# A nanobody against an actinomycete chitosanase

A phenylalanine projects from a helix near the N-terminus of this actinomycete chitosanase, offering its ring to a nanobody (VHH). Around it lie other aromatic and aliphatic side chains, a glutamine, and a short polar stretch at the start of the chain. All structures and outcomes described here are computed by a model, and none has been tested in the laboratory.

Target sequence: MSQGKKDGVGALGQFIYFDALVMHGPGSDHASFGGIRATARKHASPPSEGGDETEWLNAVLDARVKVVREEAAHDDTSRVDTEQRTFLKARNLDLRTPLVWRTYGDRYEIS

Starting nanobody: EVQLVESGGGVVQPGGSLRLSCVASRITVEDIFTAWYRQTPGNQRDWLATILPGDITIYADSVKGRFTVSRDNAKNTVYLQMNSLRPEDTALYYCRDLENDYWGQGTLVTVSS

A model of the two together, with the target as the first chain:
């Protein structure tokens, strides 16, 4: 079962997890997806544990931004701050499609 | 032991089509992030497409409109439908359980006259 299902997040949360896994890799070290999730748990609880989904996903994004900034060669937070937070502010938790964006020259689409 | 097995590769003419299969065992494809990658000799593996739980699909720009990822939960299989193939699509194609970092062995696609 994916961590997103275990945590009770919807489509946007699953995408946020996917994107973190691609960028930071699986694993439990500080800079990996598991480390990012562990940092987020210091500030919020996932929906499966009674937490608010938007608060939880913002905590995950905050943790990810921190890791990106600590890795100076990859200090580009636009994927988080511009794209994913915009969807959260619009409360598009189920990712009404199509969504298209671009980062590092690659184009992404959710459909 | 988790296994992912790709199949369906082969030799096709430019403009042709192929459907690749990724059959999983000891994991349920409905529950994981299944991604497709490809690799040419001397290069890193390039991400192509991912299917998430809930049938959300995500594509790299290089294949959008030509490739479609889908899932058959009854067969525990993820597919990559590749249309309008070009010589540049010649590569070894892999499926990957992204979260648990399991890879298949790869299946070779050759697009040439």
């Amino acid at each position: 079962m994916s961590q997103g299902k275990k945590d009770g997040v919807g489509a946007l949360g699953q995408f946020i997890y996917f994107d973190a896994l691609v960028m930071h890799g699986p694993g439990s070290d500080h800079a990996s997806f598991g480390g990012i999730r562990a940092t987020a748990r210091k500030h919020a609880s996932p929906p499966s544990e009674g937490g608010d989904e938007t608060e939880w996903l913002n905590a995950v994004l905050d943790a990810r931004v921190k890791v990106v900034r600590e890795e100076a060669a990859h200090d580009d937070t636009s994927r988080v701050d511009t794209e994913q937070r915009t969807f959260l502010k619009a409360r598009n938790l189920d990712l009404r499609t199509p969504l298209v964006w671009r980062t590092y020259g690659d184009r992404y689409e959710i459909s | 032991e988790v296994q992912l097995v790709e199949s369906g590769g082969g030799v096709v003419q430019p403009g042709g089509s192929l459907r690749l299969s990724c059959v999983a065992s000891r994991i349920t494809v409905e529950d994981i992030f299944t991604a497709w990658y490809r690799q040419t000799p001397g290069n890193q593996r390039d991400w192509l497409a991912t299917i998430l739980p809930g049938d959300i699909t995500i594509y790299a720009d290089s294949v959008k409109g030509r490739f479609t990822v889908s899932r058959d939960n009854a067969k525990n299989t993820v597919y990559l439908q590749m249309n309008s193939l070009r010589p540049e699509d010649t590569a070894l194609y892999y499926c990957r359980d992204l979260e648990n970092d399991y890879w298949g062995q790869g299946t070779l696609v050759t697009v040439s006259s």

Residues are numbered sequentially along each chain, not by an antibody scheme. The ring is the target's Phe18, and at the start the nanobody surrounds it with Phe33 of CDR1, framework Trp47, Thr50, Leu52 and Ile58 of CDR2, and Leu98 of CDR3. Each step edits the nanobody and is compared with the best design so far, initially this one.

Step 1. D31E, in CDR1, leaves predicted binding about the same. Asp31 lies against the target's Met1, forms a backbone hydrogen bond with Ser2 and pairs with the charge of Lys5. The longer glutamate keeps the hydrogen bond and salt bridge while trading Met1 for closer contact with Lys5, apparently an even exchange. The edit is not kept.

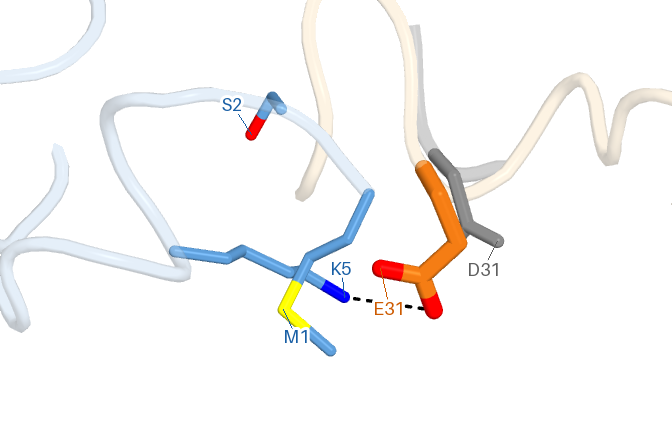
D31E beside the target's Met1, Ser2 and Lys5, with the old side chain gray, the new one orange and target residues blue. Throughout, dashed lines are the polar contacts of just the one model drawn; only those that persist from model to model count as bonds in the text.

Step 2. With I58L, in CDR2, the nanobody is predicted to bind more weakly. Ile58 meets the target's Phe15, Phe18 and Tyr108, whereas leucine reaches only the phenylalanines. The isomers are similarly hydrophobic but branch at different carbons, so shape probably matters against this aromatic surface. Ile58 stays.

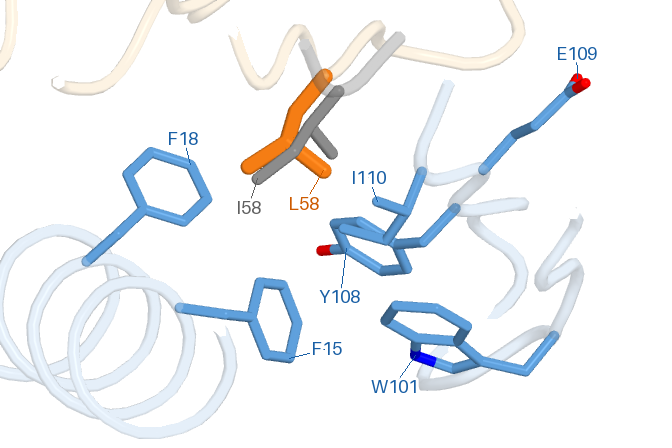
I58L with the target's Phe15, Phe18 and Tyr108.

Step 3. E99D, in CDR3, is expected to give a weaker binder. Glu99 rests against the target's Ser2, Gln3 and Leu21 and donates or accepts a hydrogen bond at the Gln3 backbone. Aspartate, a methylene shorter, preserves that bond but gives up the broader contact with Gln3, although this need not be the cause. The edit is dropped.

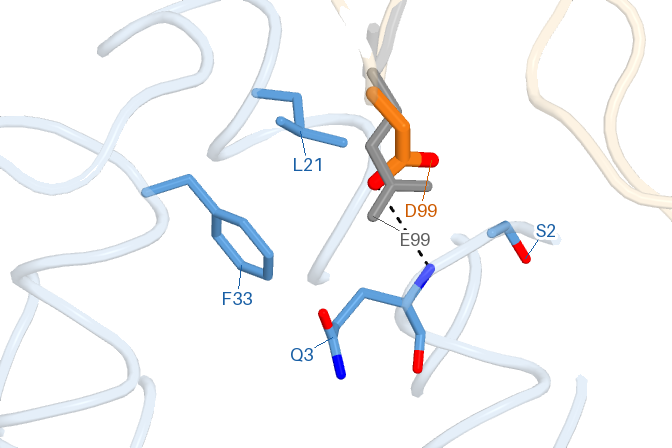
E99D with the target's Ser2, Gln3 and Leu21.

Step 4. I56A, in CDR2, makes little difference to predicted binding. Ile56 touches the target's Ala11, while alanine only grazes Ile110. The nanobody's Phe33, Pro53 and Lys64 also lose contact with the target's Tyr17, Lys5 and Glu109, respectively, and Lys64 nears the like-charged Arg107. These losses leave the outcome unexplained, though Ile56 seems to bear little load. The starting design remains the best so far.

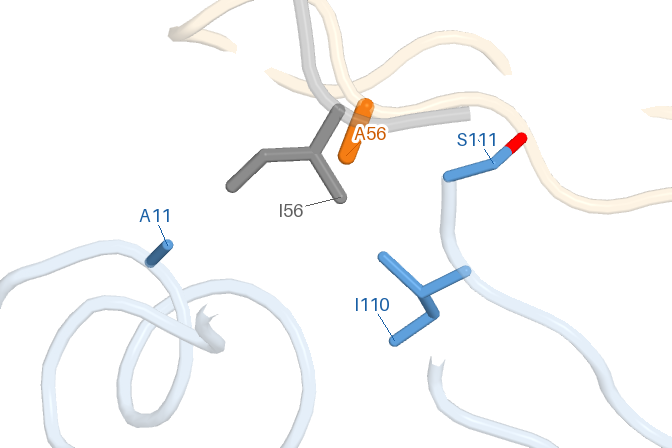
I56A with the target's Ala11 and Ile110.

Step 5. L52Y/I56V/I58V/Y59F, all in CDR2, is predicted to bind much more weakly, and the model finds no reliable placement for it. Leu52 had fitted against the target's Gln14 and Phe18, Ile56 against Ala11 and Ile58 against the aromatic cluster, with Tyr59 at the margin. A bulky tyrosine beside shortened valines may spoil the fit around Phe18, but no single edit can be blamed. The set is discarded.

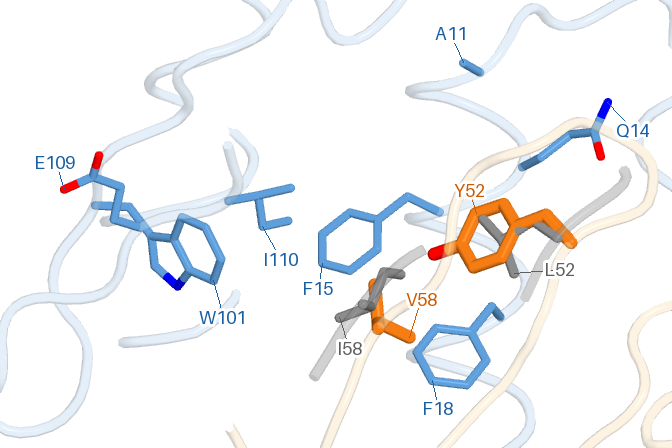
I58V and L52Y with the target's Ala11, Gln14, Phe15 and Phe18.

Step 6. For E30D/D31E/D55G/E99D, which spans all three CDRs, the expectation is a weaker binder. Position 30 still skims the target's Lys5, and position 55 makes no lasting contact. Glu31 adds a hydrogen bond to Ser2 but lacks the Met1 contact and Lys5 salt bridge, while Asp99 retains the contacts of Glu99. The nanobody's Trp47, Ile56 and Asp61 part from Tyr108, Ala11 and Arg107, respectively. The cost cannot be assigned among these scattered changes, and no edit is kept.

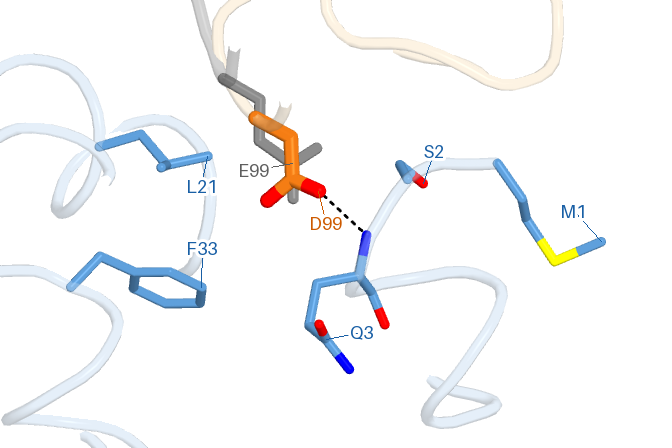
E99D with the target's Met1, Ser2, Gln3 and Leu21.

Step 7. G54E, in CDR2, is predicted to bind more tightly. Glycine made no lasting contact, but glutamate lies along the target's Gln14 and hydrogen bonds to it. A carboxylate is a natural partner for a glutamine amide, and the new interaction plausibly outweighs the contact lost between the nanobody's Lys64 and the target's Glu109. This becomes the best design so far.

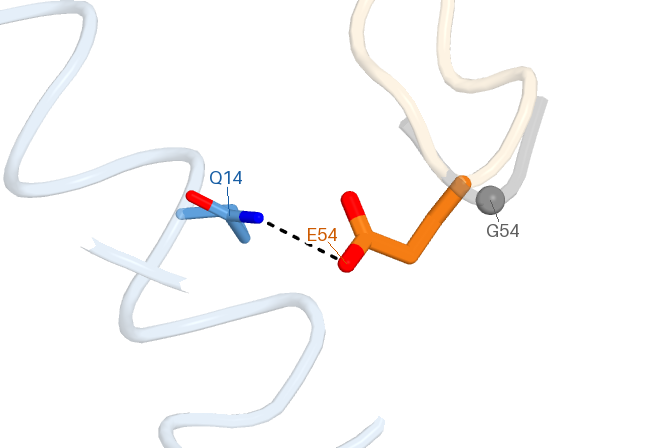
G54E with the target's Gln14.

Step 8. E99D, now alongside Glu54, is expected to make a weaker binder. Aspartate again holds the hydrogen bond to the target's Gln3 backbone without the wider Gln3 contact. The nanobody's Asp31 and Phe33 draw closer to the target's N-terminal stretch, but Glu54 loses its hydrogen bond to Gln14, suggesting that shortening this side chain shifts the fit elsewhere. Glu99 stays.

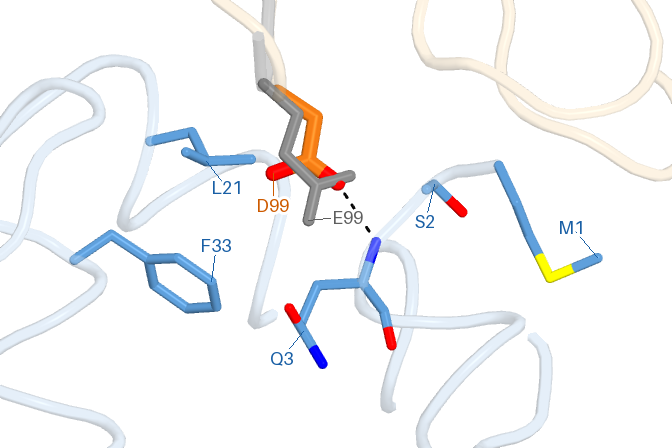
E99D with the target's Met1, Ser2, Gln3 and Leu21.

Step 9. When D31E joins Glu54, predicted binding is essentially unchanged. The backbone hydrogen bond to the target's Ser2 persists, the Lys5 salt bridge disappears, and the nanobody's Leu98 picks up Val22. The salt bridge thus appears dispensable, as charge pairs exposed to water often are. The edit is not carried forward.

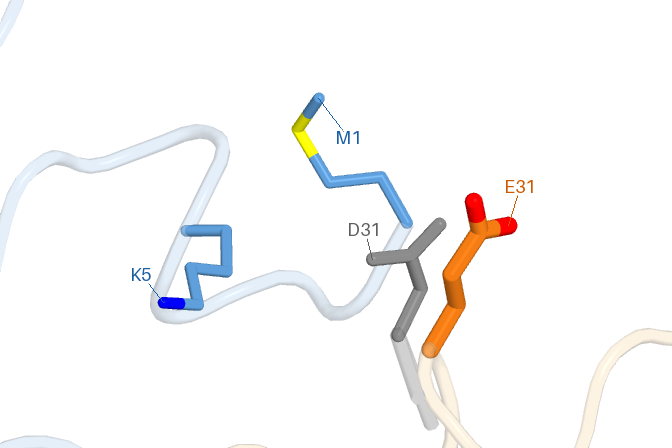
D31E with the target's Met1 and Lys5.

Step 10. E30M/F33W/E54Y/I58N is expected to be a far weaker binder, with no dependable docked structure. Glu30 was marginal, but Phe33 lay among the target's Gln14, Tyr17, Phe18 and Leu21, Glu54 bonded to Gln14, and Ile58 covered Phe15 and Phe18. A larger ring, a lost carboxylate or a polar amide against aromatic rings could each contribute. All are set aside.

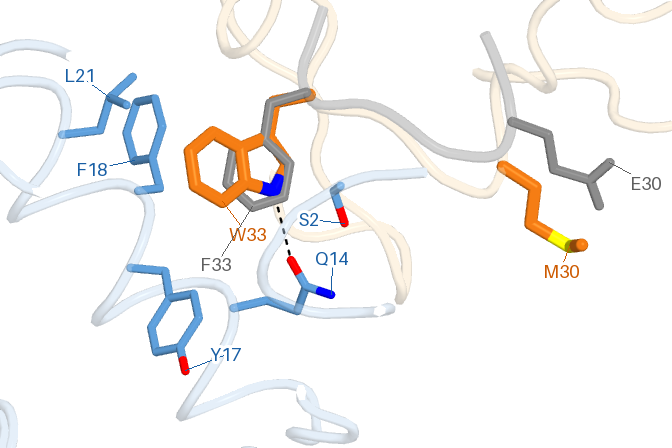
F33W and E30M with the target's Gln14, Tyr17, Phe18 and Leu21.

Step 11. T57D/I58V/L98K/D101G is predicted to bind far more weakly, and the model cannot settle on a complex. Thr57 only brushed the target's Glu109, Ile58 and Leu98 flanked Phe18, and Asp101 rested on Pro26. Lysine would bring a charge to the nonpolar Phe18 and Leu21, and aspartate would approach a like charge at Glu109. Either could be costly, but these edits are not separated, and none is kept.

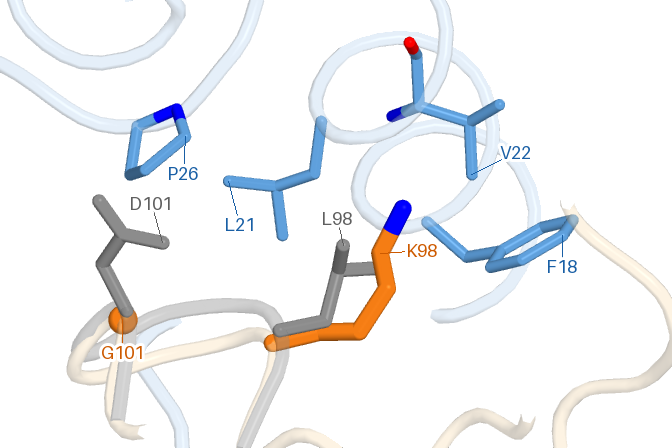
L98K and D101G, laid onto the earlier design's pose, with the target's Phe18, Leu21, Val22 and Pro26.

Step 12. With F33K/E54D/I56V/D101N, a much weaker binder is expected, and its position on the target is uncertain. Lysine replaces the ring that sat against the target's Tyr17, Phe18 and Leu21. The milder edits alter the residues facing Gln14, Ala11 and Pro26. The lost ring is the likeliest culprit on chemical grounds, though this set cannot isolate it. The set is dropped.

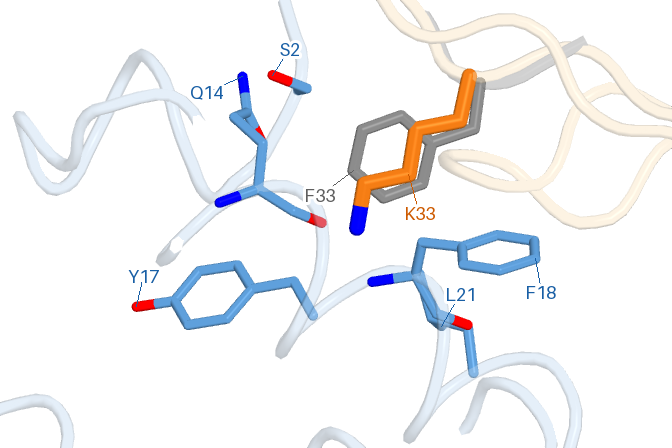
F33K, laid onto the earlier design's pose, with the target's Gln14, Tyr17, Phe18 and Leu21.

Step 13. D31E/P53F/R96L/E99D is predicted to bind more tightly. Pro53 in CDR2 was only loosely near the target, whereas phenylalanine lies against Lys5 and Gln14 and hydrogen bonds to Gln14 through its backbone, which now has the NH that proline lacks. Glu31 touches Met1 but lacks the Lys5 salt bridge, Leu96 gives up arginine's faint contact with Pro26, and Asp99 keeps the Gln3 backbone bond. The nanobody's Trp47 and Leu98 both reach Val22, while Glu54 no longer lies along Gln14. Phe53 is an attractive explanation, but it is not tested alone. All four edits pass into the new best design so far.

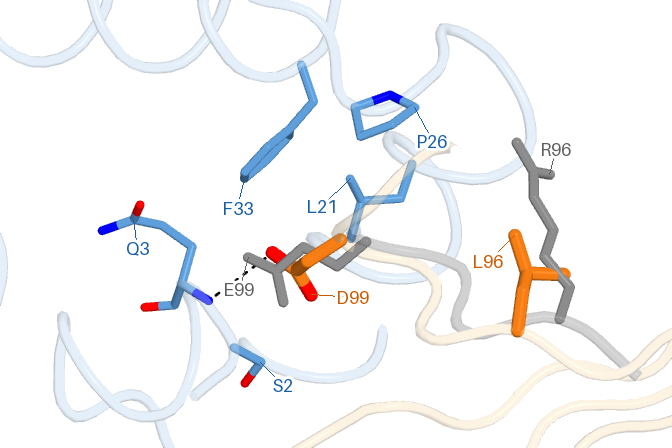
E99D and R96L with the target's Ser2, Gln3, Leu21 and Pro26.

Step 14. E30S, in CDR1, has no appreciable effect on predicted binding. Glutamate and serine alike only skim the target's Lys5, so the negative charge seems to contribute little at this edge. Glu30 stays.

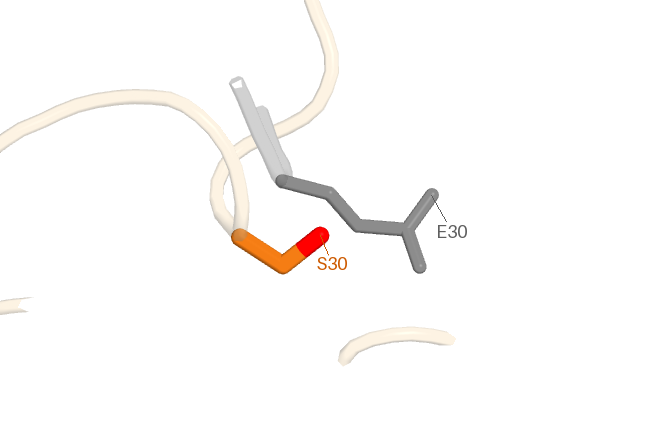
E30S, with no target residue close enough to be drawn.

Step 15. F33K on its own is predicted to bind far more weakly, and no credible complex emerges. Phe33 had nestled among the target's Gln14, Tyr17, Phe18 and Leu21. A flexible, charged lysine probably cannot fill that space as a flat ring does, and would pay for leaving water. This edit could be enough to account for step 12, and it is discarded.

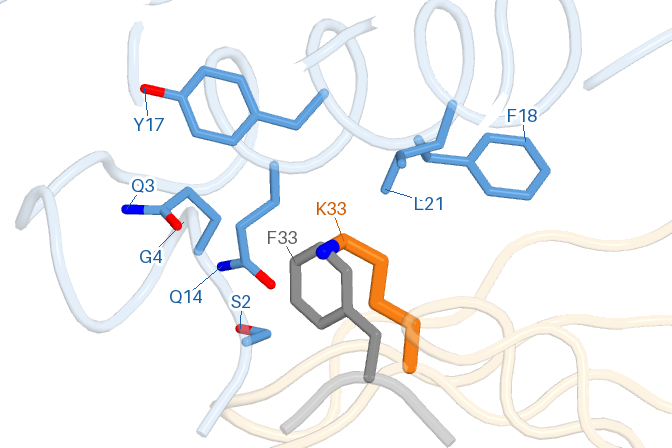
F33K with the target's Gln14, Tyr17, Phe18 and Leu21.

Step 16. D101N, in CDR3, is expected to bind about as well as the best design so far. Both side chains rest on the target's Pro26, a contact that needs no charge. The nanobody's Phe53 gains Gly4 and its Lys64 approaches the like-charged Arg107, with no net effect. Asp101 is retained.

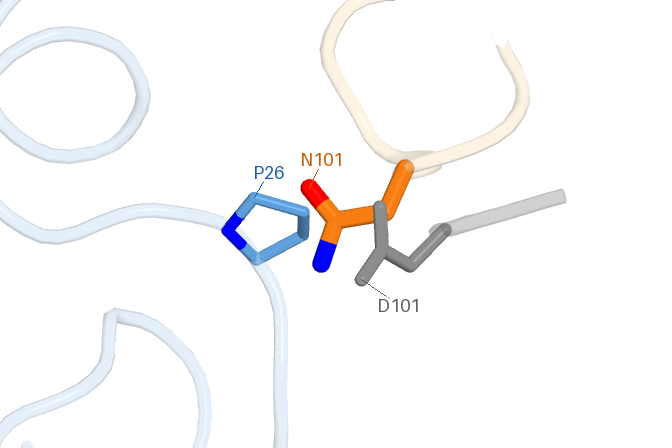
D101N with the target's Pro26.

Step 17. E30D/I56L/I58A/N100D is expected to be a much weaker binder. Ala58 touches the target's Phe18 but no longer Phe15, and Leu56 moves from Ala11 to Ile110. Asp30 gains a backbone hydrogen bond to Lys5, and position 100 stays barely within reach of Pro26. The nanobody's Leu52 and Phe53 lose their contact and hydrogen bond, respectively, with Gln14, and Glu31 leaves Met1. Trimming Ile58 may loosen CDR2, consistent with step 2, although the other edits could share the blame. None is kept.

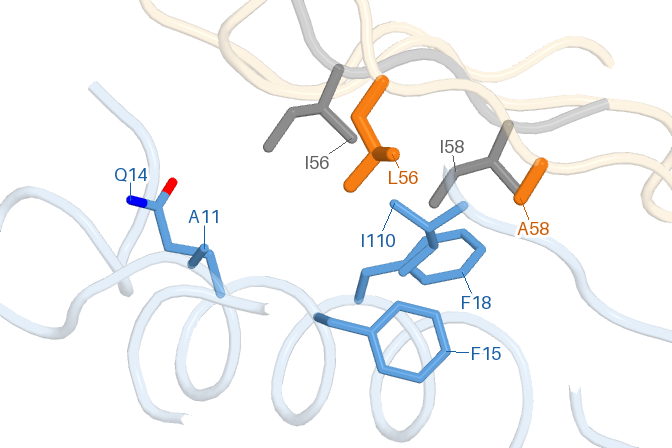
I58A and I56L with the target's Ala11, Phe15, Phe18 and Ile110.

Step 18. E31D/F33W/T34V/D99E is predicted to bind much more weakly. Asp31 restores the salt bridge to the target's Lys5, Glu99 adds a hydrogen bond to Ser2 and contact with Gln3, and position 34 stays out of contact. Trp33 meets the same residues as phenylalanine. Yet the nanobody's Leu52 leaves Phe18, and Trp47 and Leu98 leave Val22. The larger ring may prise the hydrophobic center apart, a loss that gains at the rim would not repay, but it is not isolated here. The set is rejected.

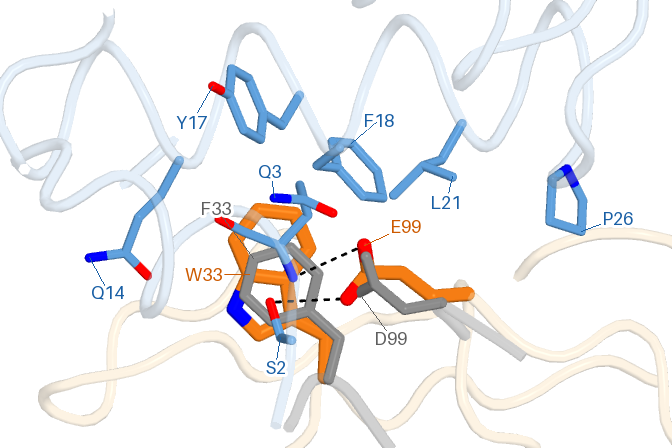
F33W and D99E with the target's Ser2, Gln3, Tyr17, Phe18 and Leu21.

Step 19. D99E alone yields what is expected to be a weaker binder. Glutamate regains the wider contact with the target's Gln3, while the nanobody's Glu31 loses Met1. Glutamate was favored in steps 3 and 8, so the preferred length evidently depends on the rest of the nanobody, and touching Gln3 does not explain the pattern. Asp99 stays.

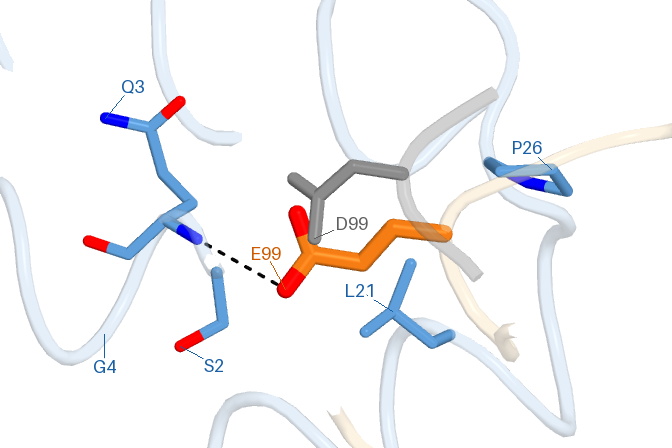
D99E with the target's Ser2, Gln3 and Leu21.

The best design overall is that of step 13, carrying D31E/P53F/G54E/R96L/E99D. It is predicted to bind much more tightly than the starting nanobody, with moderate confidence in the modelled interface.

Final nanobody: EVQLVESGGGVVQPGGSLRLSCVASRITVEEIFTAWYRQTPGNQRDWLATILFEDITIYADSVKGRFTVSRDNAKNTVYLQMNSLRPEDTALYYCLDLDNDYWGQGTLVTVSS

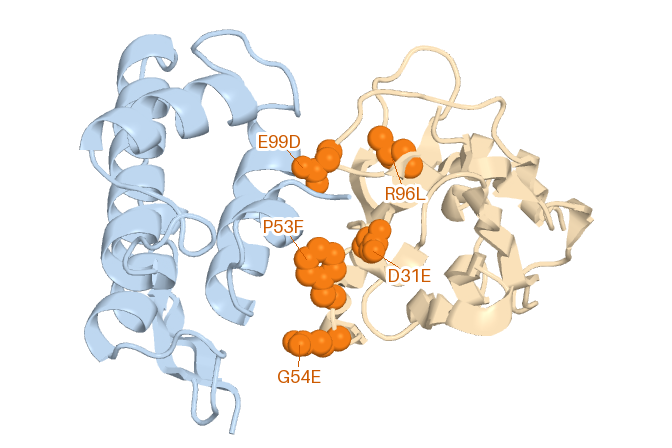
The final complex, with the target pale blue, the nanobody pale orange and the side chains that differ from the start as orange spheres.

The predictions favor a close-fitting, largely nonpolar cover over the target's Phe15, Tyr17, Phe18, Leu21 and Val22. The nanobody supplies it with Phe33, Trp47, Thr50, Leu52, Ile58 and Leu98. Single edits support phenylalanine over lysine at 33 and isoleucine over leucine at 58; the case for the other positions rests on contacts and combined edits.

Beside this center, the predictions favor engaging the target's Gln14. Glutamate at nanobody position 54 helps when introduced alone, though it is not a steady contact in the final model, where Phe53 lies against Gln14 and Lys5 and offers a backbone hydrogen bond. At the target's N-terminus, the favored designs keep a backbone bond from position 31 to Ser2 and an acidic residue at 99 bonded to the Gln3 backbone, its length chosen in context. Positions 30, 31, 56 and 101 tolerate the single edits tried.

The predictions weigh against putting charge into the hydrophobic center and, less directly, against larger rings at 33 or 52, smaller or polar residues at 58, and extra polar contacts at the rim that come at the expense of the fit around the target's Phe18.